# Side-chain replacements in a minibinder against a YbaK domain-containing protein

The site on this YbaK/aminoacyl-tRNA synthetase-associated domain-containing protein posed a mixed chemical problem. Exposed aromatic and aliphatic side chains lay beside acids, bases and open backbone groups, so a binder had to cover nonpolar surface while accommodating charges of both signs. The starting design was a 65-residue minibinder with two helices.

Target sequence: MNTQDLYENNIKLLKSLNVQFKECTSEPVLSYETAEKVRKEFGLTGTESKSLFLKAKDGKYYMFVSVEGKRADFEKIKDKLGVKISVASQEELKSQTGCEPYCAIPFGYPKEITILIDPEIYNQQKFIFSPGPTEKTIEIAGKDVEIIFSALPNNKIRL

Starting binder sequence: QKDKDDEKLDKKVEKQMKKDEKLIKKLKKELKKAEKEGDEKEVKKIKKKLIMVQARLNYNFNILY

Folding the sequences together gives this model.
């Protein structure tokens, strides 16, 4: 699985669920400053997603999905999972999910990856995320976030 | 109160972020020089490295904030 496969999985899912979306193409979005430029250029007003790829001490992998500006509560995650966790290596991110190093995304990777959901993602008016390629930005209505995550084949744990 | 493992992670991430900020400034200067000299291979090499370092800086920001 590679970045193009992730992109295709994202688009196919959105279309199959009849979720309306804005898709923007830009310079690579590699900083909050560039993300702000993209939002201004394309009139995006939604909340940016954030994703962190985590590895539990028992060897299981998790994708933590939340929103920009909200620090991950690693103690809460540890308590919920009952195991110690760490940030997975970038080699593990790429091999397990197909994401480029440092470019974790909220969905589209293999079902074997469990998603840790910060429920704050369901409280947004609009939601902005990467579908894999750093030149692509997608915005959807907040009401559709739960529709998408409910339809994913991945196991989901709500925090 | 944060436990010791969380404080160690934060310090390690902050240290890497400071290094990456300096590296980005250096690479941007080198990129300007390579572009001025018309060295297309060096430009491509530096741009690829900038992409990786910028992505790492952003990812580490997301760990802290």
């Amino acid at each position: 699985m590679n970045t193009q496969d992730l992109y295709e999985n994202n688009i196919k899912l959105l279309k199959s669920l009849n979720v309306q979306f804005k898709e923007c193409t830009s310079e690579p979005v590699l900083s909050y400053e560039t993300a702000e430029k993209v939002r201004k250029e394309f009139g995006l007003t939604g909340t940016e997603s954030k994703s962190l790829f985590l590895k539990a001490k028992d060897g299981k992998y998790y994708m933590f999905v939340s929103v920009e500006g909200k620090r991950a509560d690693f103690e809460k995650i540890k308590d919920k999972l009952g195991v110690k966790i760490s940030v997975a290596s970038q080699e593990e991110l790429k091999s397990q999910t197909g994401c480029e190093p440092y470019c974790a995304i909220p969905f589209g990777y293999p079902k074997e990856i469990t998603i840790l959901i910060d429920p704050e993602i369901y409280n947004q008016q609009k939601f902005i995320f990467s579908p894999g390629p750093t030149e692509k930005t997608i915005e959807i209505a907040g009401k559709d976030v739960e529709i998408i995550f409910s339809a994913l084949p991945n196991n989901k744990i709500r925090l | 109160q944060k436990d010791k493992d969380d404080e160690k992670l934060d310090k390690k991430v902050e240290k890497q972020m400071k290094k990456d900020e300096k590296l980005i400034k250096k690479l941007k200067k080198e990129l300007k020089k390579a572009e001025k000299e018309g060295d297309e291979k060096e430009v491509k090499k530096i741009k690829k490295k900038l992409i990786m370092v910028q992505a790492r800086l952003n990812y580490n920001f997301n760990i802290l904030y």

All structures and binding effects described here were computed, not measured, and may be mistaken. Each trial made one or two replacements in the best design so far and was compared with that design.

## 1. K2L and Y65H

Binding to the target, given K2L and Y65H, was predicted to stay level. In the binder's N-terminal loop, leucine removed a positive charge near target R71 but found no lasting contact. At the C-terminus, histidine kept the backbone hydrogen bonds to target K70 and R71 and lost the one to K50. Elsewhere, binder N62 and I63 lost hydrogen bonds while L9 and A55 gained contacts, so the changes may have offset each other. The starting design was retained.

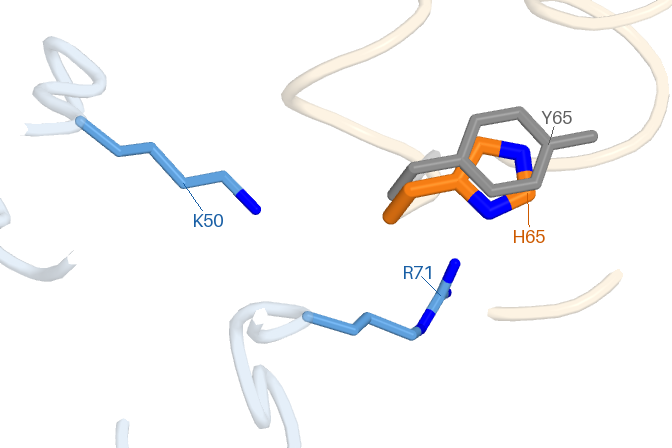
Y65H is shown with target K50 and R71, with the old side chain in gray, the new one in orange and target residues in blue. The close-ups each come from a single predicted structure, whose polar contacts are dashed; the text counts only contacts that most of the models share.

## 2. D3E and R56Y

What D3E and R56Y produced was much weaker predicted binding. Binder D3 had lain near the like-charged target E75, and R56, in the second helix, had rested against target Y102. The variant could not be placed reliably on the target, so no new contacts were available to explain the loss or assign it to either replacement.

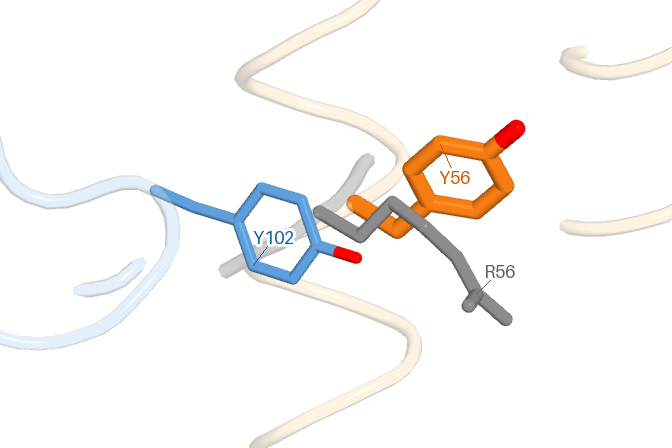
R56Y is shown with target Y102.

## 3. Y65G

With Y65G, the complex was expected to be far less stable. Glycine only grazed target K50, G69, K70 and R71, and the terminal backbone hydrogen bonds disappeared, along with those from binder I63 and L64 to R71. Since histidine had preserved most of the terminal bonding, a side chain here probably helped hold the backbone in position, whereas glycine left it too flexible.

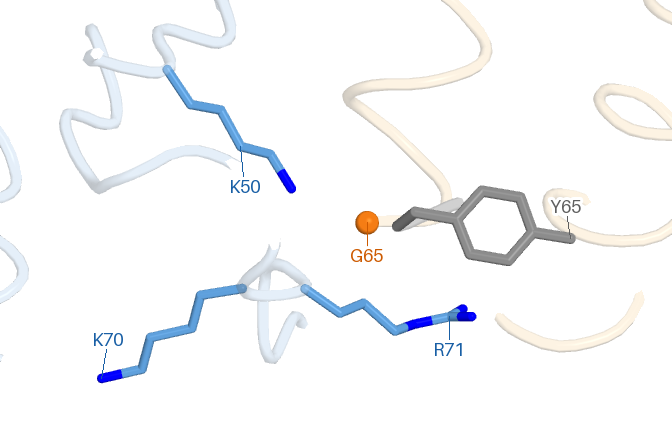
Y65G is shown with target K50, K70 and R71.

## 4. D6E

For this binder, D6E was predicted to help binding. The aspartate, in the first helix, had sat unfavorably close to target E75. Glutamate instead formed a salt bridge with target R71 and lay against F74. The charge was unchanged, so the gain probably came from the extra methylene, which offered both reach and nonpolar surface. This variant became the best design so far.

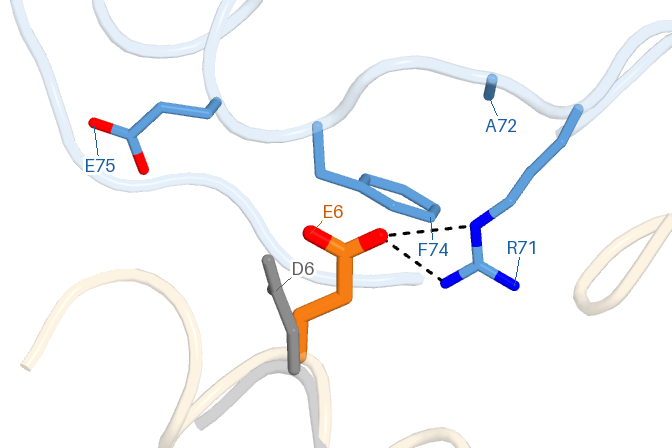
D6E is shown with target R71, A72, F74 and E75.

## 5. R56S and Y59H

R56S and Y59H, both in the binder's second helix, left predicted binding about as it was. Both new residues still touched target Y102. Histidine gave up the tyrosine's contacts with target L52 and V87 and its hydrogen bond to the F53 backbone, but bonded to Q90, possibly in compensation. Binder Y65 lost its bond to target K50. The pair was not carried forward.

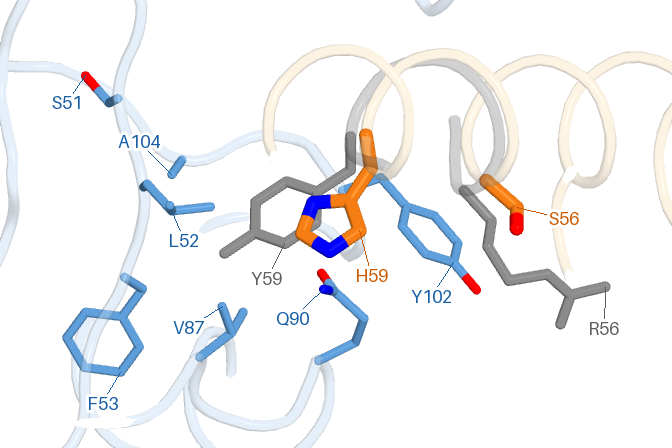
Y59H and R56S are shown with target residues including L52, F53, V87, Q90 and Y102.

## 6. I51T and L64N

Predicted binding dropped sharply on introducing I51T and L64N. Threonine still met target L30, and asparagine kept the backbone hydrogen bond to target R71, but neighboring binder Y65 lost its bonds to K50 and R71. Both replacements exchanged a hydrophobic side chain for a polar one. A disturbed C-terminus was a plausible cause, although neither change was tested alone.

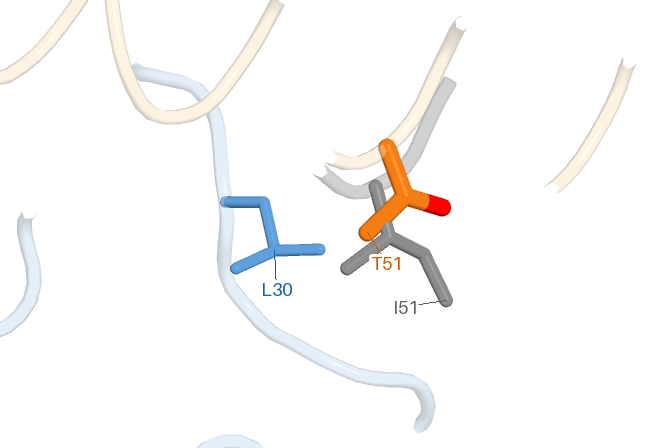
I51T is shown with target L30.

## 7. M52R

M52R produced essentially unaltered binding in the prediction. The binder's methionine had rested against target Y102, whereas arginine made only marginal contact with it, and binder Y65 again lost its bond to target K50. Neither interaction therefore seemed essential. Methionine was retained.

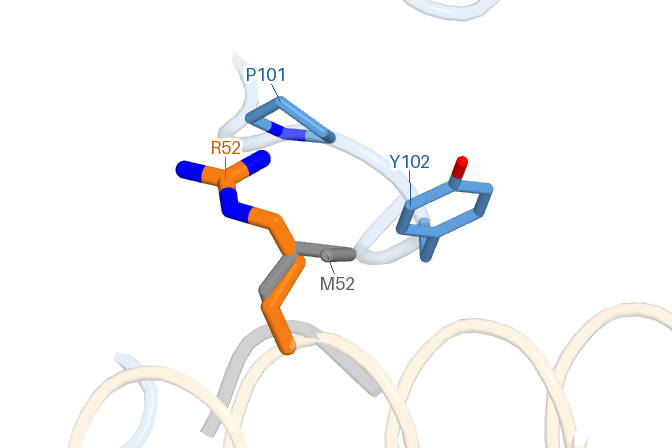
M52R is shown with target P101 and Y102.

## 8. K2Y

Once the binder acquired K2Y, the modelled complex was less stable. The lysine had no persistent target contact in the best design so far, while tyrosine reached target K78. An aromatic ring can lie favorably along a lysine side chain, so this added contact did not explain the decline. The replacement was dropped.

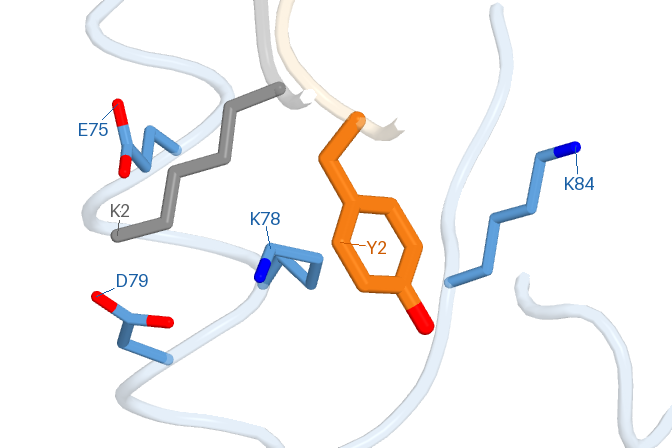
K2Y is shown with target E75, K78, D79 and K84.

## 9. R56L and N58Q

Together, R56L and N58Q were predicted to hinder binding severely. Leucine maintained the contact with target Y102. Glutamine kept the asparagine's contact with target S31, extended to Y32 and hydrogen-bonded to its backbone, while binder Y59 gained a bond to target Q90. These additions did not account for the loss. New hydrogen bonds need not repay the cost of taking polar groups out of water.

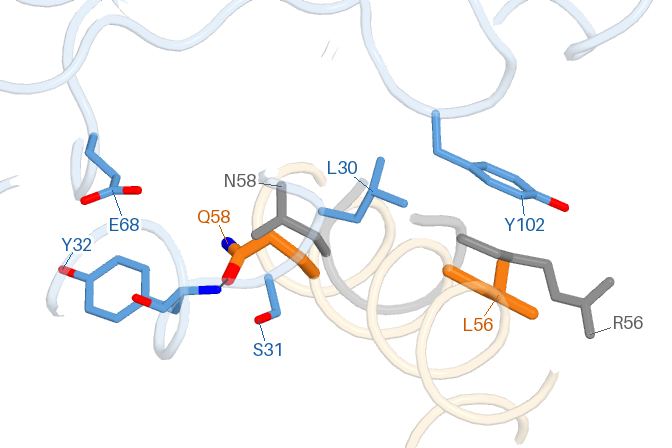
N58Q and R56L are shown with target L30, S31, Y32, E68 and Y102.

## 10. L64E and Y65D

L64E and Y65D, at the binder's C-terminal end, greatly weakened predicted binding, and no dependable bound arrangement emerged. The original residues had engaged target K50, K70 and R71 through backbone hydrogen bonds. Acids might appear suited to that basic patch, but they may have disrupted the backbone geometry or been repelled by nearby target E68. Without a reliable structure, both explanations remained conjecture.

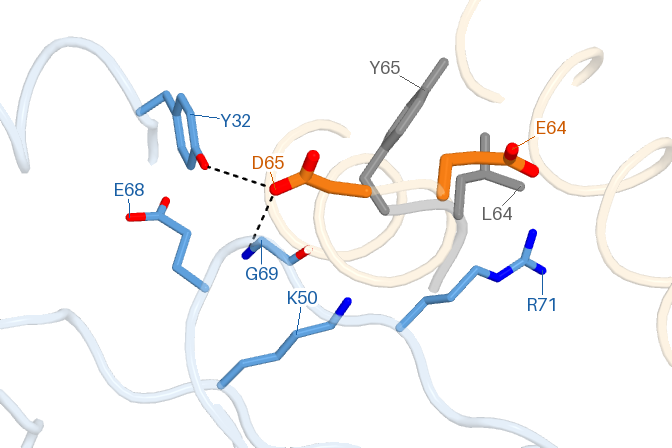
Y65D and L64E are shown with target Y32, K50, E68, G69 and R71.

## 11. I51T and I63L

Given I51T and I63L, binding was computed to fall. Threonine again stayed against target L30, while leucine shifted the contact of binder position 63 from target V87 to L52. Both trials containing I51T had now lost ground, consistent with a need for more side-chain surface at position 51, but the accompanying replacements could also have been responsible.

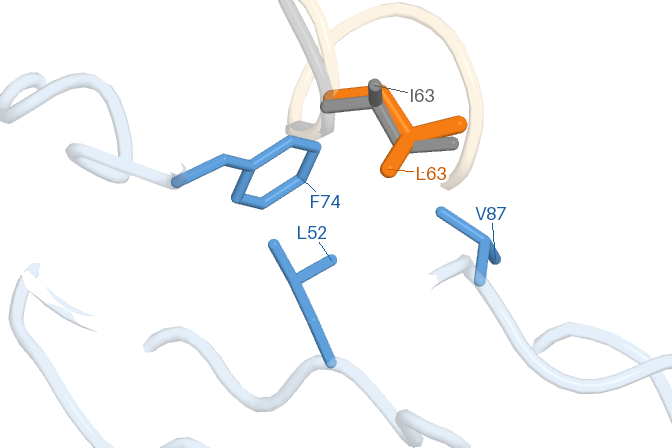
I63L is shown with target L52, F74 and V87.

## 12. N58L and N62A

What N58L and N62A produced was tighter predicted binding. In the second helix, leucine touched target L30 as well as S31, placing a nonpolar side chain against a nonpolar neighbor. Alanine gave up the asparagine's hydrogen bond to target Y32 but preserved the contact and backbone bond with K50. Binder Y59 lost touch with target V87.

Replacing two amides plausibly lowered the cost of desolvation and stabilized the helix, although the individual contributions were not separated. Both replacements entered the best design so far.

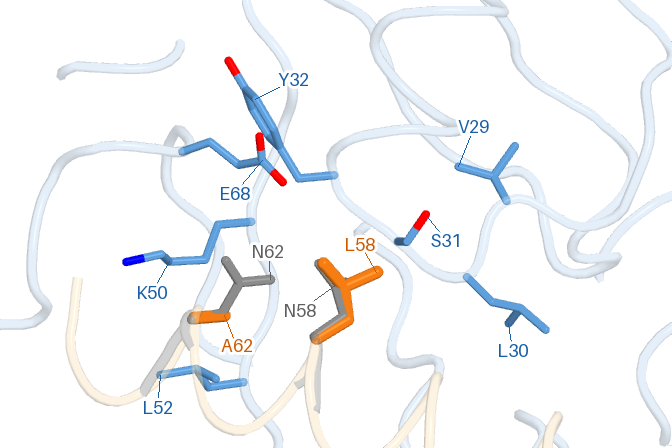
N58L and N62A are shown with target residues including L30, S31, Y32 and K50.

## 13. Y59M and L64M

With Y59M and L64M, the complex was predicted to be much less stable. Methionine at position 59 still touched target Y102 but lost the contact with L52 and the hydrogen bond to the F53 backbone. Unlike the earlier histidine, it gained no substitute bond, which may have mattered. M64 kept the backbone bond to target R71, yet a contribution from that replacement could not be excluded.

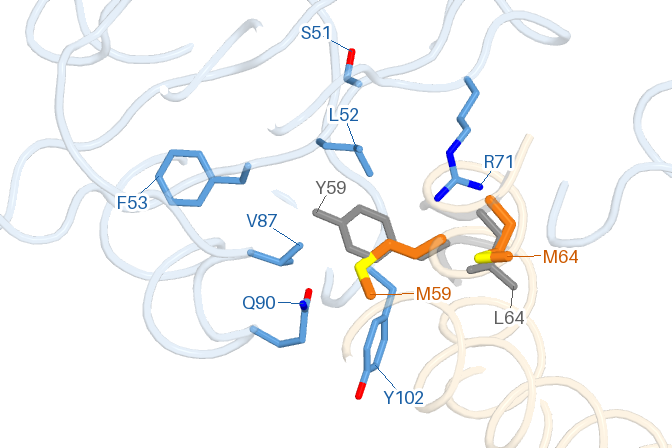
Y59M and L64M are shown with target residues including L52, F53, R71 and Y102.

## 14. D3S and I51Y

For this binder, D3S and I51Y were expected to aid binding. Serine removed a negative charge beside target E75 and hydrogen-bonded to it. Tyrosine kept the isoleucine's contact with target L30, added P28, and formed hydrogen bonds to E100 and T134, suiting a nonpolar patch with a polar rim. Binder E6 gained a bond to the target F74 backbone, though it now lay near the acidic D73 and E75. Either replacement could have driven the gain, and both were carried forward.

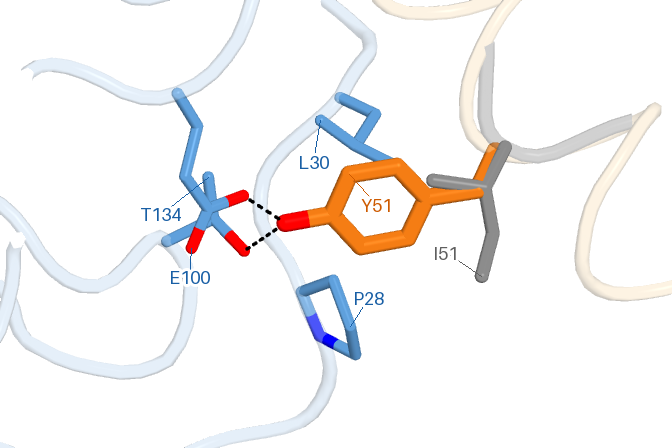
I51Y is shown with target P28, L30, E100 and T134.

## 15. Q54F and L64D

Q54F and L64D, both in the second helix, weakened modelled binding substantially. Phenylalanine broadened the glutamine's contact with target L30 to span V29 through Y32. Aspartate, however, lost the backbone bond to target R71 and scarcely reached that residue. Binder E6 also lost its interactions with target F74, and Y51 its bond to E100. Losses this widespread suggested that the binder had shifted, though either replacement might have moved it.

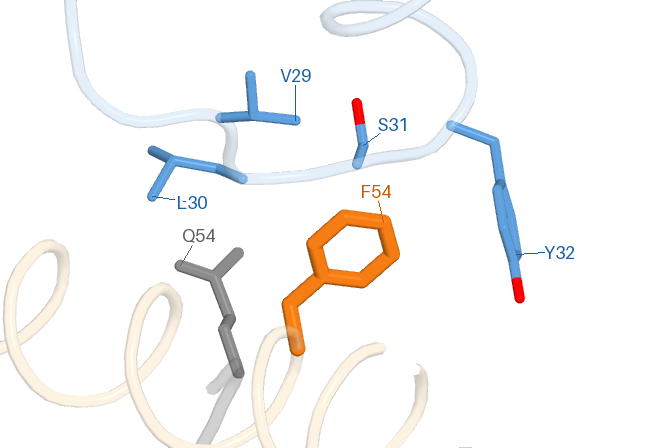
Q54F is shown with target V29, L30, S31 and Y32.

## 16. M52R and F61N

Binding, given M52R and F61N, was predicted to hold level. Arginine exchanged the methionine's contacts with target P101 and Y102 for a hydrogen bond to Q90. Asparagine stayed against target Y32, as phenylalanine had, and added a hydrogen bond to it. Polar interactions apparently could substitute for nonpolar ones at these positions, but without net benefit, and the pair was not adopted.

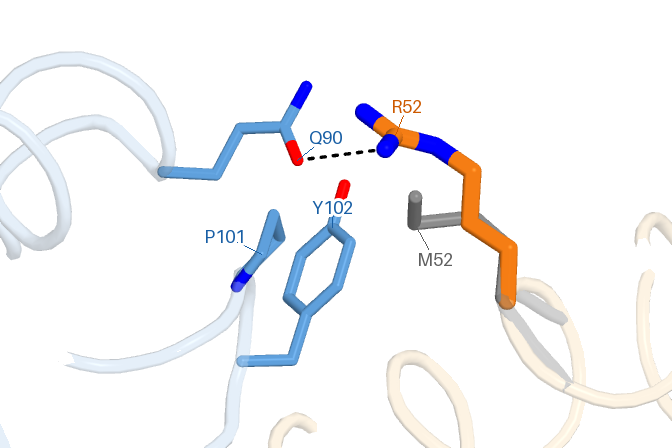
M52R is shown with target Q90, P101 and Y102.

## 17. M52T and R56W

M52T and R56W produced far weaker computed binding. Threonine made no sustained target contact, and tryptophan left target Y102 to touch and hydrogen-bond with Q90. Binder Y51 also lost its bond to target E100. Two of the side chains flanking Y102 had thus withdrawn at once, which may have cost more than the loss at position 52 alone in earlier trials.

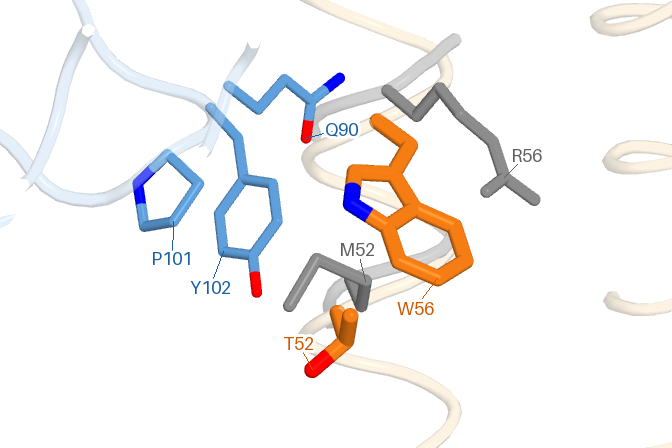
R56W and M52T are shown with target Q90, P101 and Y102.

## 18. D10V and R56K

After D10V and R56K, the complex was predicted to be less stable. Valine, in the first helix, abolished the aspartate's salt bridge to target R71, whereas lysine preserved both the positive charge and the contact with target Y102. Binder Y65 lost its backbone bond to R71, and E6 its bond to the F74 backbone. Poorer engagement of R71 was the likelier cause, but R56K was not tested separately. Neither replacement was kept.

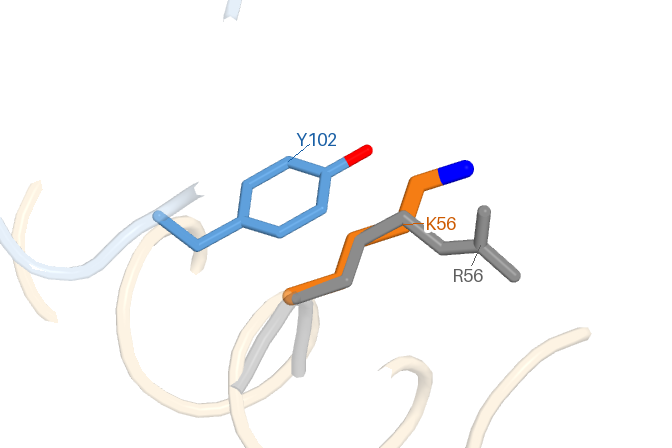
R56K is shown with target Y102.

## The resulting design and what the predictions favored

The best design overall came from trial 14 and carried D3S, D6E, I51Y, N58L and N62A. Its interface was modelled with confidence, and its predicted binding was far better than that of the starting design.

Final binder sequence: QKSKDEEKLDKKVEKQMKKDEKLIKKLKKELKKAEKEGDEKEVKKIKKKLYMVQARLLYNFAILY

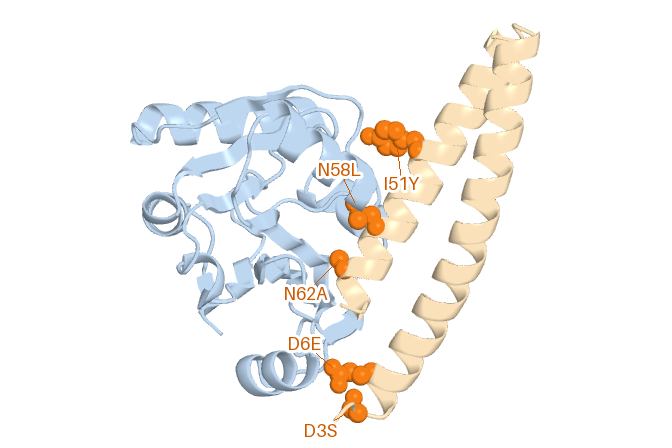
The whole final complex is shown with the target in pale blue, the binder in pale orange and the side chains that differ from the start as orange spheres.

Along the second helix, the predictions favored nonpolar coverage of target L30, with polar groups placed where they had partners. This meant tyrosine at binder position 51, reaching target E100 and T134, and leucine at 58 together with a small alanine at 62. Position 59 appeared to need a hydrogen-bonding ring beside target Y102, while I63 covered target V87. Positions 52 and 61 tolerated some polar replacements. At 56, serine was tolerated in one pairing, but every variant carrying tyrosine, leucine, tryptophan or lysine fared worse, always alongside another change.

Near the N-terminus, the predictions favored a neutral hydrogen-bonding residue at position 3 facing target E75, the longer glutamate at 6 against F74, and aspartate at 10 paired with R71. At the C-terminus, they favored backbone hydrogen bonds to target K70 and R71, supported by leucine at 64 and a ring at 65. All variants that replaced L64 did much worse, although none changed it alone.

The predictions argued against glycine at 65, acids in the last two positions, tyrosine at 2 and withdrawing several contacts from target Y102 at once. Additional contacts alone were a poor guide to predicted binding.